The target is ribosomal-protein-alanine N-acetyltransferase from Hyphomicrobiales.

Target sequence: MIPRIEITLREATSEDSPILARIHADAFRHAWTDGDFASFLSQNGVKALLAFHAGRVTRRAPAGFILYRQAADDSEVLTLAVLNSYRRRGIAQRLVEETMRRLYHERVATLHLEVEAGNAAAVSLYRKLGFEEVGKRPAYYARDDQTRLPALVMRRDLI

Starting minibinder sequence: MSKKEREKKLYIVELLAENGKTKIVKVLLPADIHLEVIYIELKHRYRKELGKVIDAEIIGVLN

All structures here are computed, and every effect on binding is predicted from them, not measured.

Is the variant with binder edits Y39Q and E41Q worth synthesizing for tighter binding?

No, it is predicted to bind worse, so the starting sequence remains the working design. On the binder's first helix, Y39 hydrogen-bonds to target E114, while E41 rests against target F40, hydrogen-bonds to Q43 and forms a salt bridge with R69. With both glutamines, the binder has no reliable placement. Losing the ring, the charge or both could be responsible.

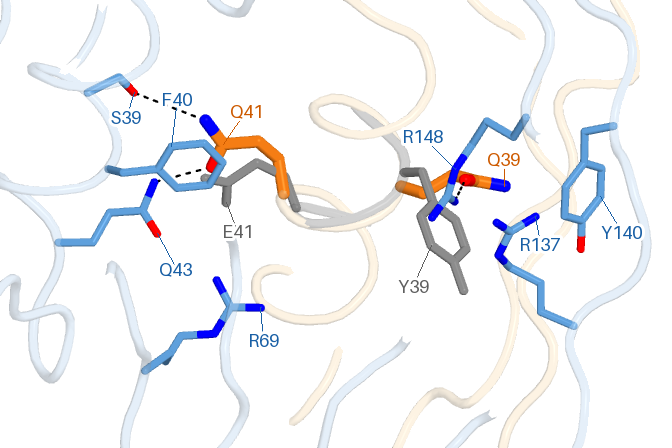
Y39Q and E41Q, with old side chains in gray, new ones in orange and target residues, including F40, Q43 and R69, in blue. The close-ups each come from a single predicted structure, whose polar contacts are dashed; the discussion ignores those that don't recur across predictions.

Is the V37R variant predicted to strengthen or weaken binding?

It is predicted to weaken it greatly. Binder V37, on the same helix, nestles against target W32, D36 and F40, and the arginine variant yields no trustworthy complex. A long, charged side chain probably cannot fit this largely aromatic site, even with an aspartate nearby.

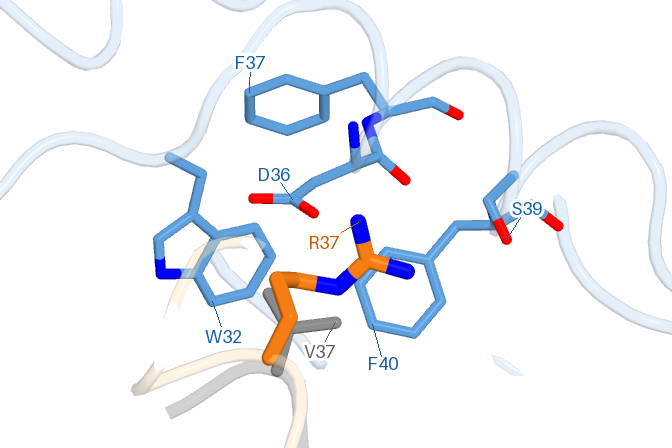
V37R, laid onto the earlier design's pose, beside target W32, D36 and F40.

Does K52R reduce binding to the target?

No, it increases predicted binding and joins the working design. In a binder loop, K52 only grazes target V153, whereas arginine packs against it. Binder E57 also gains contact with target Y140. Arginine's longer reach and broad, flat tip may offer more surface for packing.

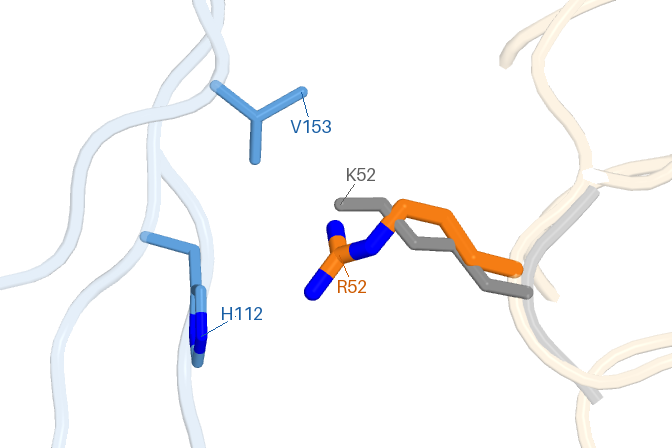
K52R with target H112 and V153.

Does Y39F make the binder less effective?

Yes, it is expected to bind less well. Binder Y39 hydrogen-bonds to target E114 and lies against both E114 and R137. Phenylalanine lacks the hydroxyl and hardly reaches either, which suggests that the hydrogen bond also holds the ring in place. New contacts from binder L35 to target Q146 and from binder E36 to target W32 do not compensate.

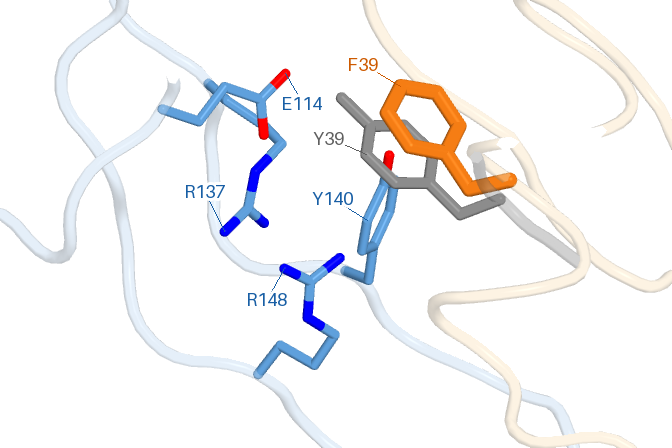
Y39F with target E114, R137, Y140 and R148.

Does the E36D variant enhance binding?

No, predicted binding is about the same, and the working design keeps E36. At this position on the binder's first helix, glutamate and aspartate both lean on target W32. The shorter side chain preserves that contact and the negative charge, which may be why it is tolerated.

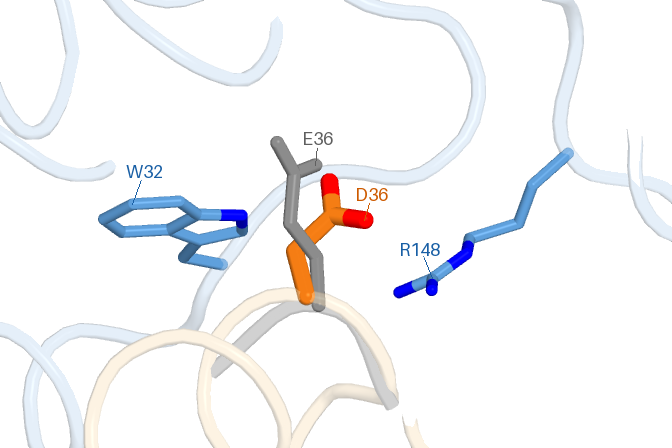
E36D with target W32 and R148.

Do E36T and H44Q together compromise binding relative to the working design?

Yes, the prediction is far worse. Binder E36 contacts target W32, and binder H44, farther along the helix, lies against target R69. The edited binder cannot be placed with confidence. Threonine removes a charge and is less suited to helices, while glutamine removes a ring, but their effects cannot be separated here.

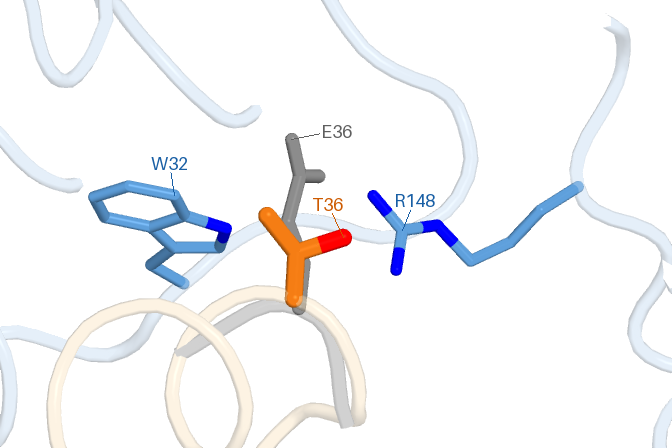
E36T with target W32 and R148.

Is the Y39D variant worth making if the goal is tighter binding?

No, it is predicted to bind far worse. Binder Y39 engages target E114 and R137, but with aspartate no dependable binding arrangement emerges. The edit removes the ring and would put a negative charge near target E114, plausibly explaining why it costs more than phenylalanine does.

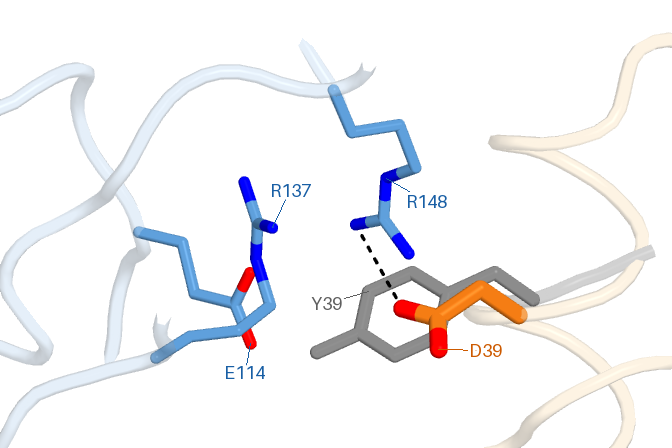
Y39D with target E114, R137 and R148.

Is D55S expected to strengthen or weaken binding?

It is expected to strengthen it, and the edit is carried forward with K52R. On the binder's third strand, D55 forms a salt bridge with target R148, whereas serine settles against target Y140. Binder L35 also gains contact with target Q146, and binder E36 a hydrogen bond to target W32. A small, neutral residue may let the surrounding interface seat better, outweighing the lost charge pair.

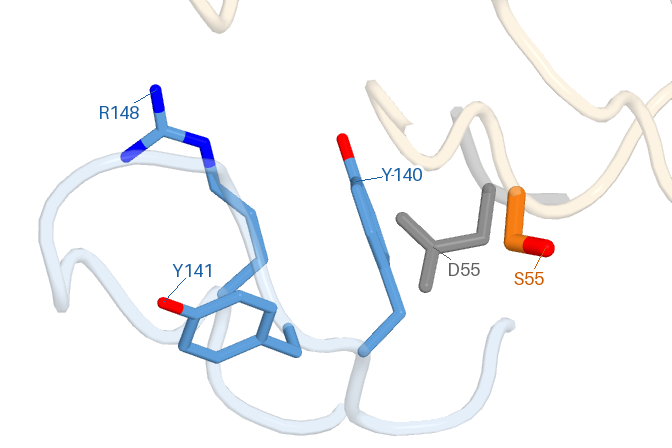
D55S with target Y140, Y141 and R148.

Does I54V reduce binding?

No, modelled binding holds about level, and I54 stays in the working design. Both isoleucine and valine at this third-strand position of the binder touch target P138. The smaller branched side chain apparently supplies enough nonpolar surface for the proline ring.

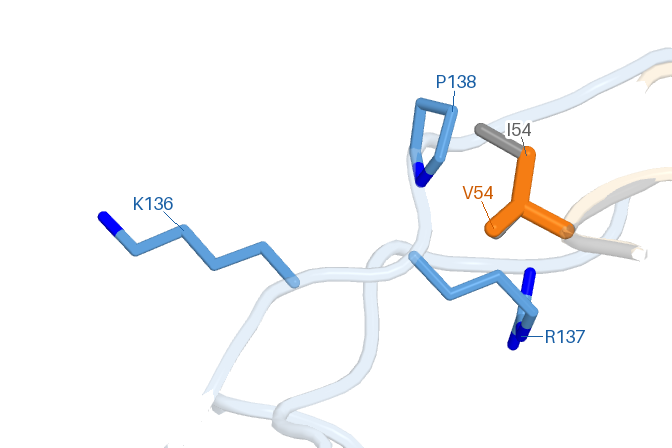
I54V with target K136, R137 and P138.

Do I54W and I58Y render the binder less effective?

Yes, predicted binding falls. Binder W54 still meets target P138, but farther along the strand, Y58 only skims target R143 and D144, where I58 packs against R143. A new backbone hydrogen bond between binder I59 and target R143 does not rescue the variant. Large aromatics may fit this strand poorly, though neither edit is tested alone.

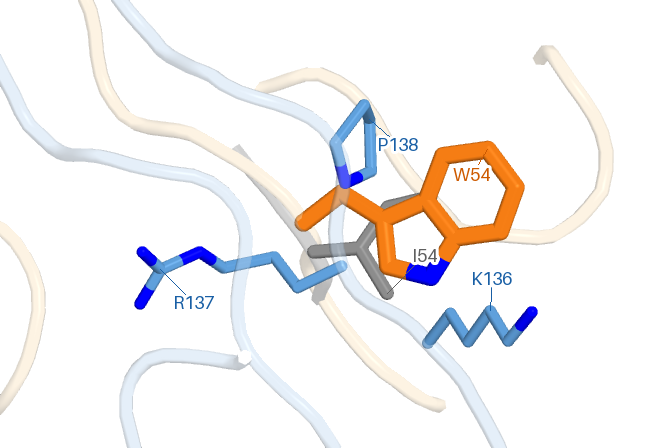
I54W with target K136, R137 and P138.

Does the R47K variant improve binding to the target?

No, computed binding is essentially unaltered, and the edit is not kept. On the binder's first helix, R47 makes only glancing contact with target D74, while lysine forms a salt bridge with it. Such a pair may gain little over leaving both charges in water.

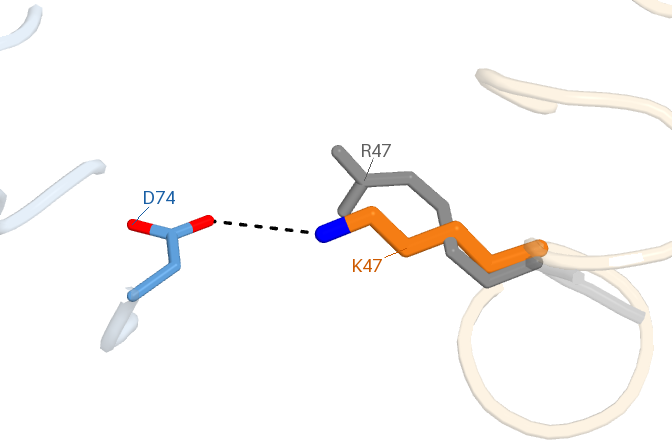
R47K with target D74.

Do H44Y and R47Y compromise binding?

No, they are a predicted improvement, and both enter the working design. Binder Y44 lies against target R69, as histidine does, while Y47 gives up arginine's faint contact with target D74 and finds no lasting partner. Binder L35 gains contact with target R143, and binder I58 forms a backbone-to-backbone hydrogen bond with target A142. A larger ring may suit target R69, but neither edit can take the credit alone.

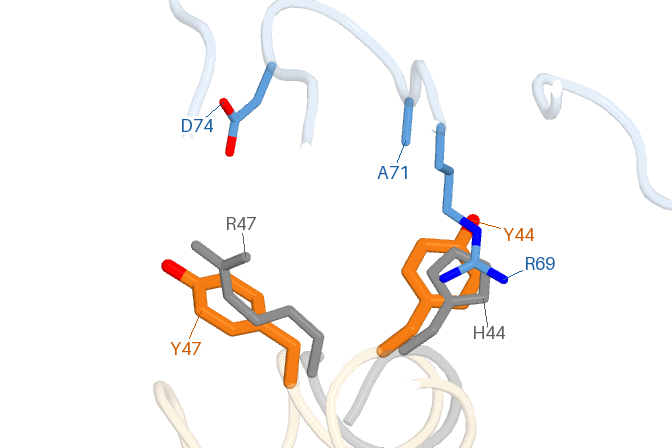
H44Y and R47Y with target R69, A71 and D74.

Is R6K worth synthesizing in pursuit of tighter binding?

No, it is expected to bind much worse. From a binder loop, R6 hydrogen-bonds to the backbone of target G35, forms a salt bridge with target D36 and packs against both. Lysine holds no stable contact, and binder H34, E36 and S55 each lose an interaction too. Positive charge alone seems insufficient, and arginine's forked set of hydrogen-bond donors probably matters.

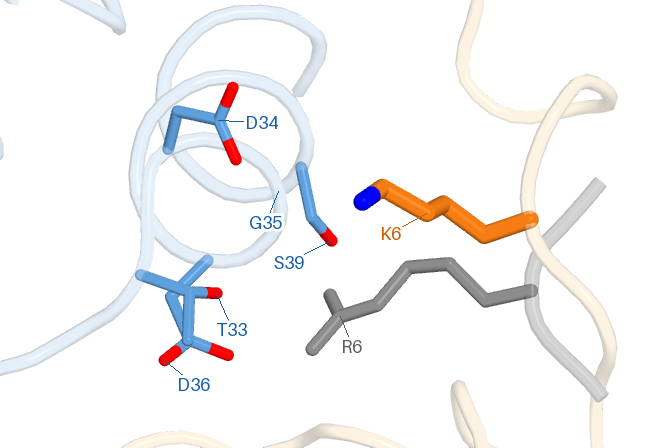
R6K with target T33, G35 and D36.

Is the I40V variant predicted to tighten or loosen binding?

It is predicted to loosen it sharply. On the binder's first helix, I40 presses against target W32 and F40. Valine keeps both and adds target L78, yet binder H34 loses its backbone hydrogen bond to target D36, binder L35 leaves target Q146, and binder E41 leaves target F40. The helix may shift to seat the shorter side chain, at its neighbours' expense.

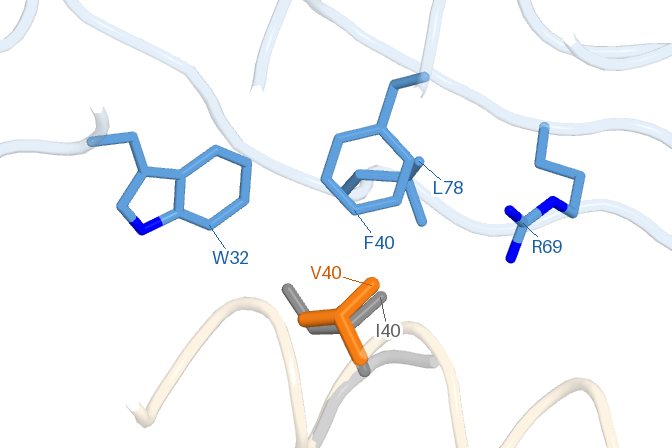
I40V with target W32, F40 and L78.

Does I58L lower binding to the target?

Yes, it lowers predicted binding. Binder I58 packs against target R143 and pairs its backbone with that of target A142. Leucine loses that hydrogen bond and merely brushes R143, which also loses contact with binder L35. Isoleucine branches close to the backbone, which favors strand geometry and may keep the pairing aligned.

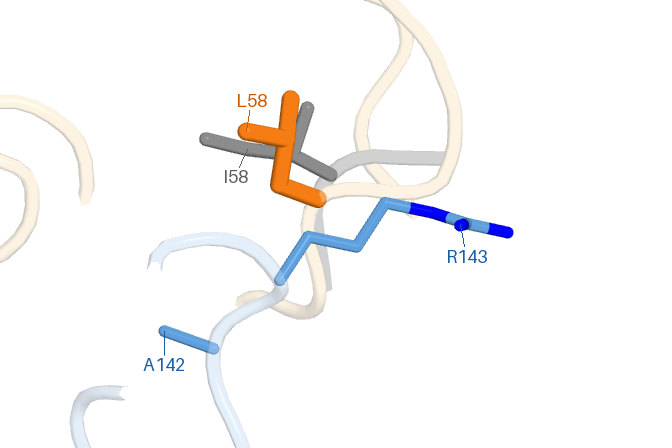
I58L with target A142 and R143.

Do I33N and H34V leave the binder less effective?

Yes, far less effective in the prediction. In the loop before the binder's first helix, residue 33 scarcely meets target D36 in either form. Binder H34, however, packs against target H30 and W32 and makes hydrogen bonds with H30 and D36, while valine retains only faint contacts. Other contacts rearrange, and binder E41 loses its salt bridge to target R69. Removing histidine looks the likelier cause, although no variant isolates it.

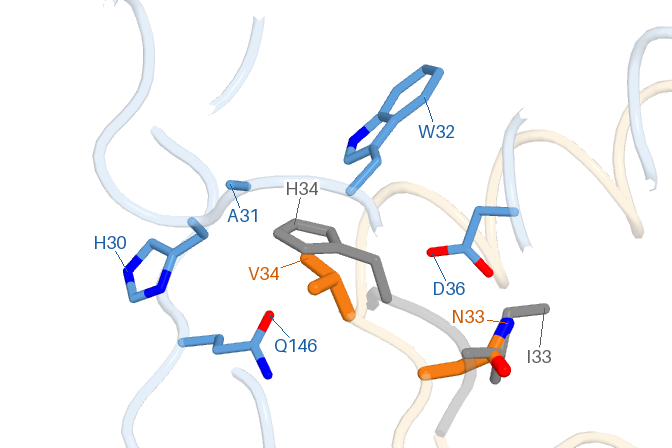
I33N and H34V with target H30, W32 and D36.

Does the V37I variant enhance binding?

No, it greatly reduces modelled binding. Binder I37 touches the same target residues as valine, W32, D36 and F40, so its own contacts do not explain the drop. Binder R6, though, loses its hydrogen bond to target G35 and its packing against G35 and D36. The added bulk may nudge the binder away from that target helix.

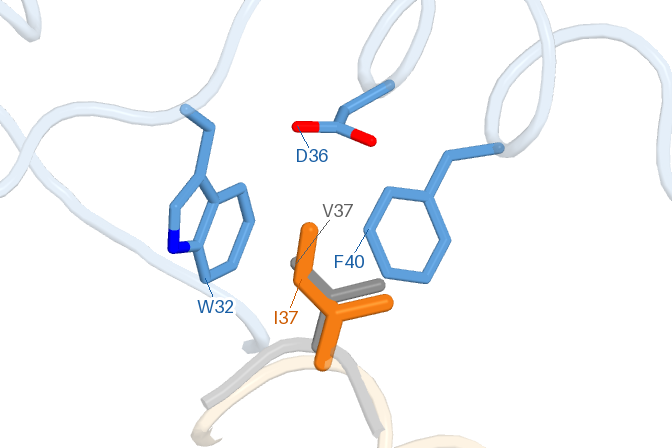
V37I with target W32, D36 and F40.

Does Y44D compromise binding relative to the working design?

Yes, the predicted loss is large. Binder Y44 rests against target R69, and the aspartate variant gives no convincing complex. Although an acid might seem a natural partner for arginine, this position appears to prefer a ring. Aspartate is also a poor helix former and could repel nearby binder E41.

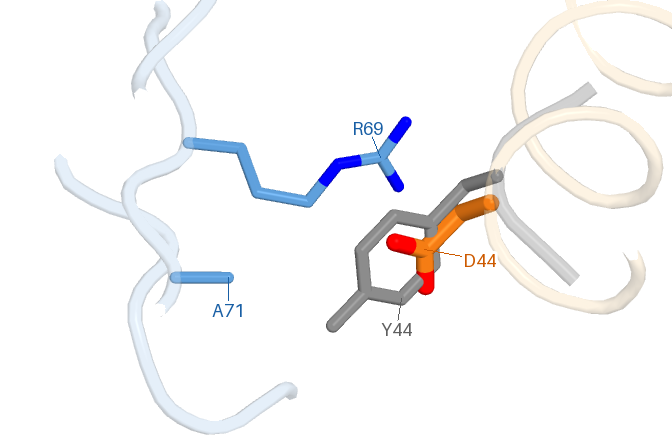
Y44D with target R69 and A71.

Which design comes out best overall?

It is the one carrying H44Y, R47Y, K52R and D55S, which has a confidently modelled interface and is predicted to bind far better than the start.

Final sequence: MSKKEREKKLYIVELLAENGKTKIVKVLLPADIHLEVIYIELKYRYYKELGRVISAEIIGVLN

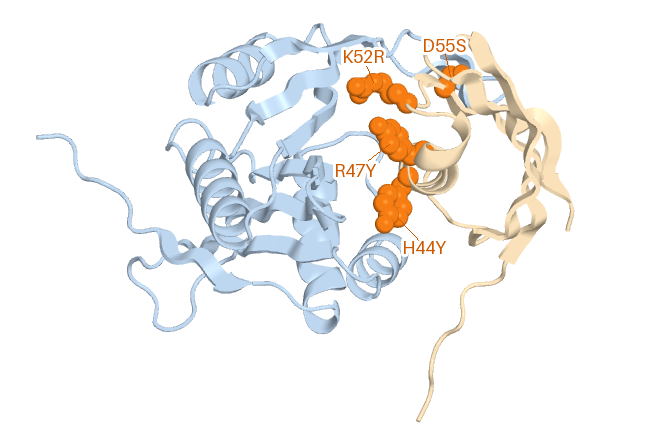
The whole final complex, with the target in pale blue, the binder in pale orange and side chains that differ from the start as orange spheres.

What does this target want from a binder?

The predictions favor a closely fitted helix against target W32 and F40, with valine at binder position 37 and isoleucine at 40. Around that core, they favor binder R6 for target G35 and D36, and binder Y39, hydroxyl included, for target E114. Binder H34 at target H30 and binder E41 at target R69 also look worth keeping, though the evidence comes from paired edits. Binder K43 pairs with target E76 and E114 but is untested.

Elsewhere on the binder, the predictions favor tyrosines at 44 and 47 taken together, arginine at 52, serine at 55 and isoleucine at 58. Position 36 accepts either acidic residue, and 54 accepts isoleucine or valine.

They argue against aspartate at binder positions 39 or 44, large aromatics at 54 and 58 together, and extra bulk at 37. They also warn against assuming that similar residues are interchangeable, since R6K, V37I and I40V each carry a large predicted cost.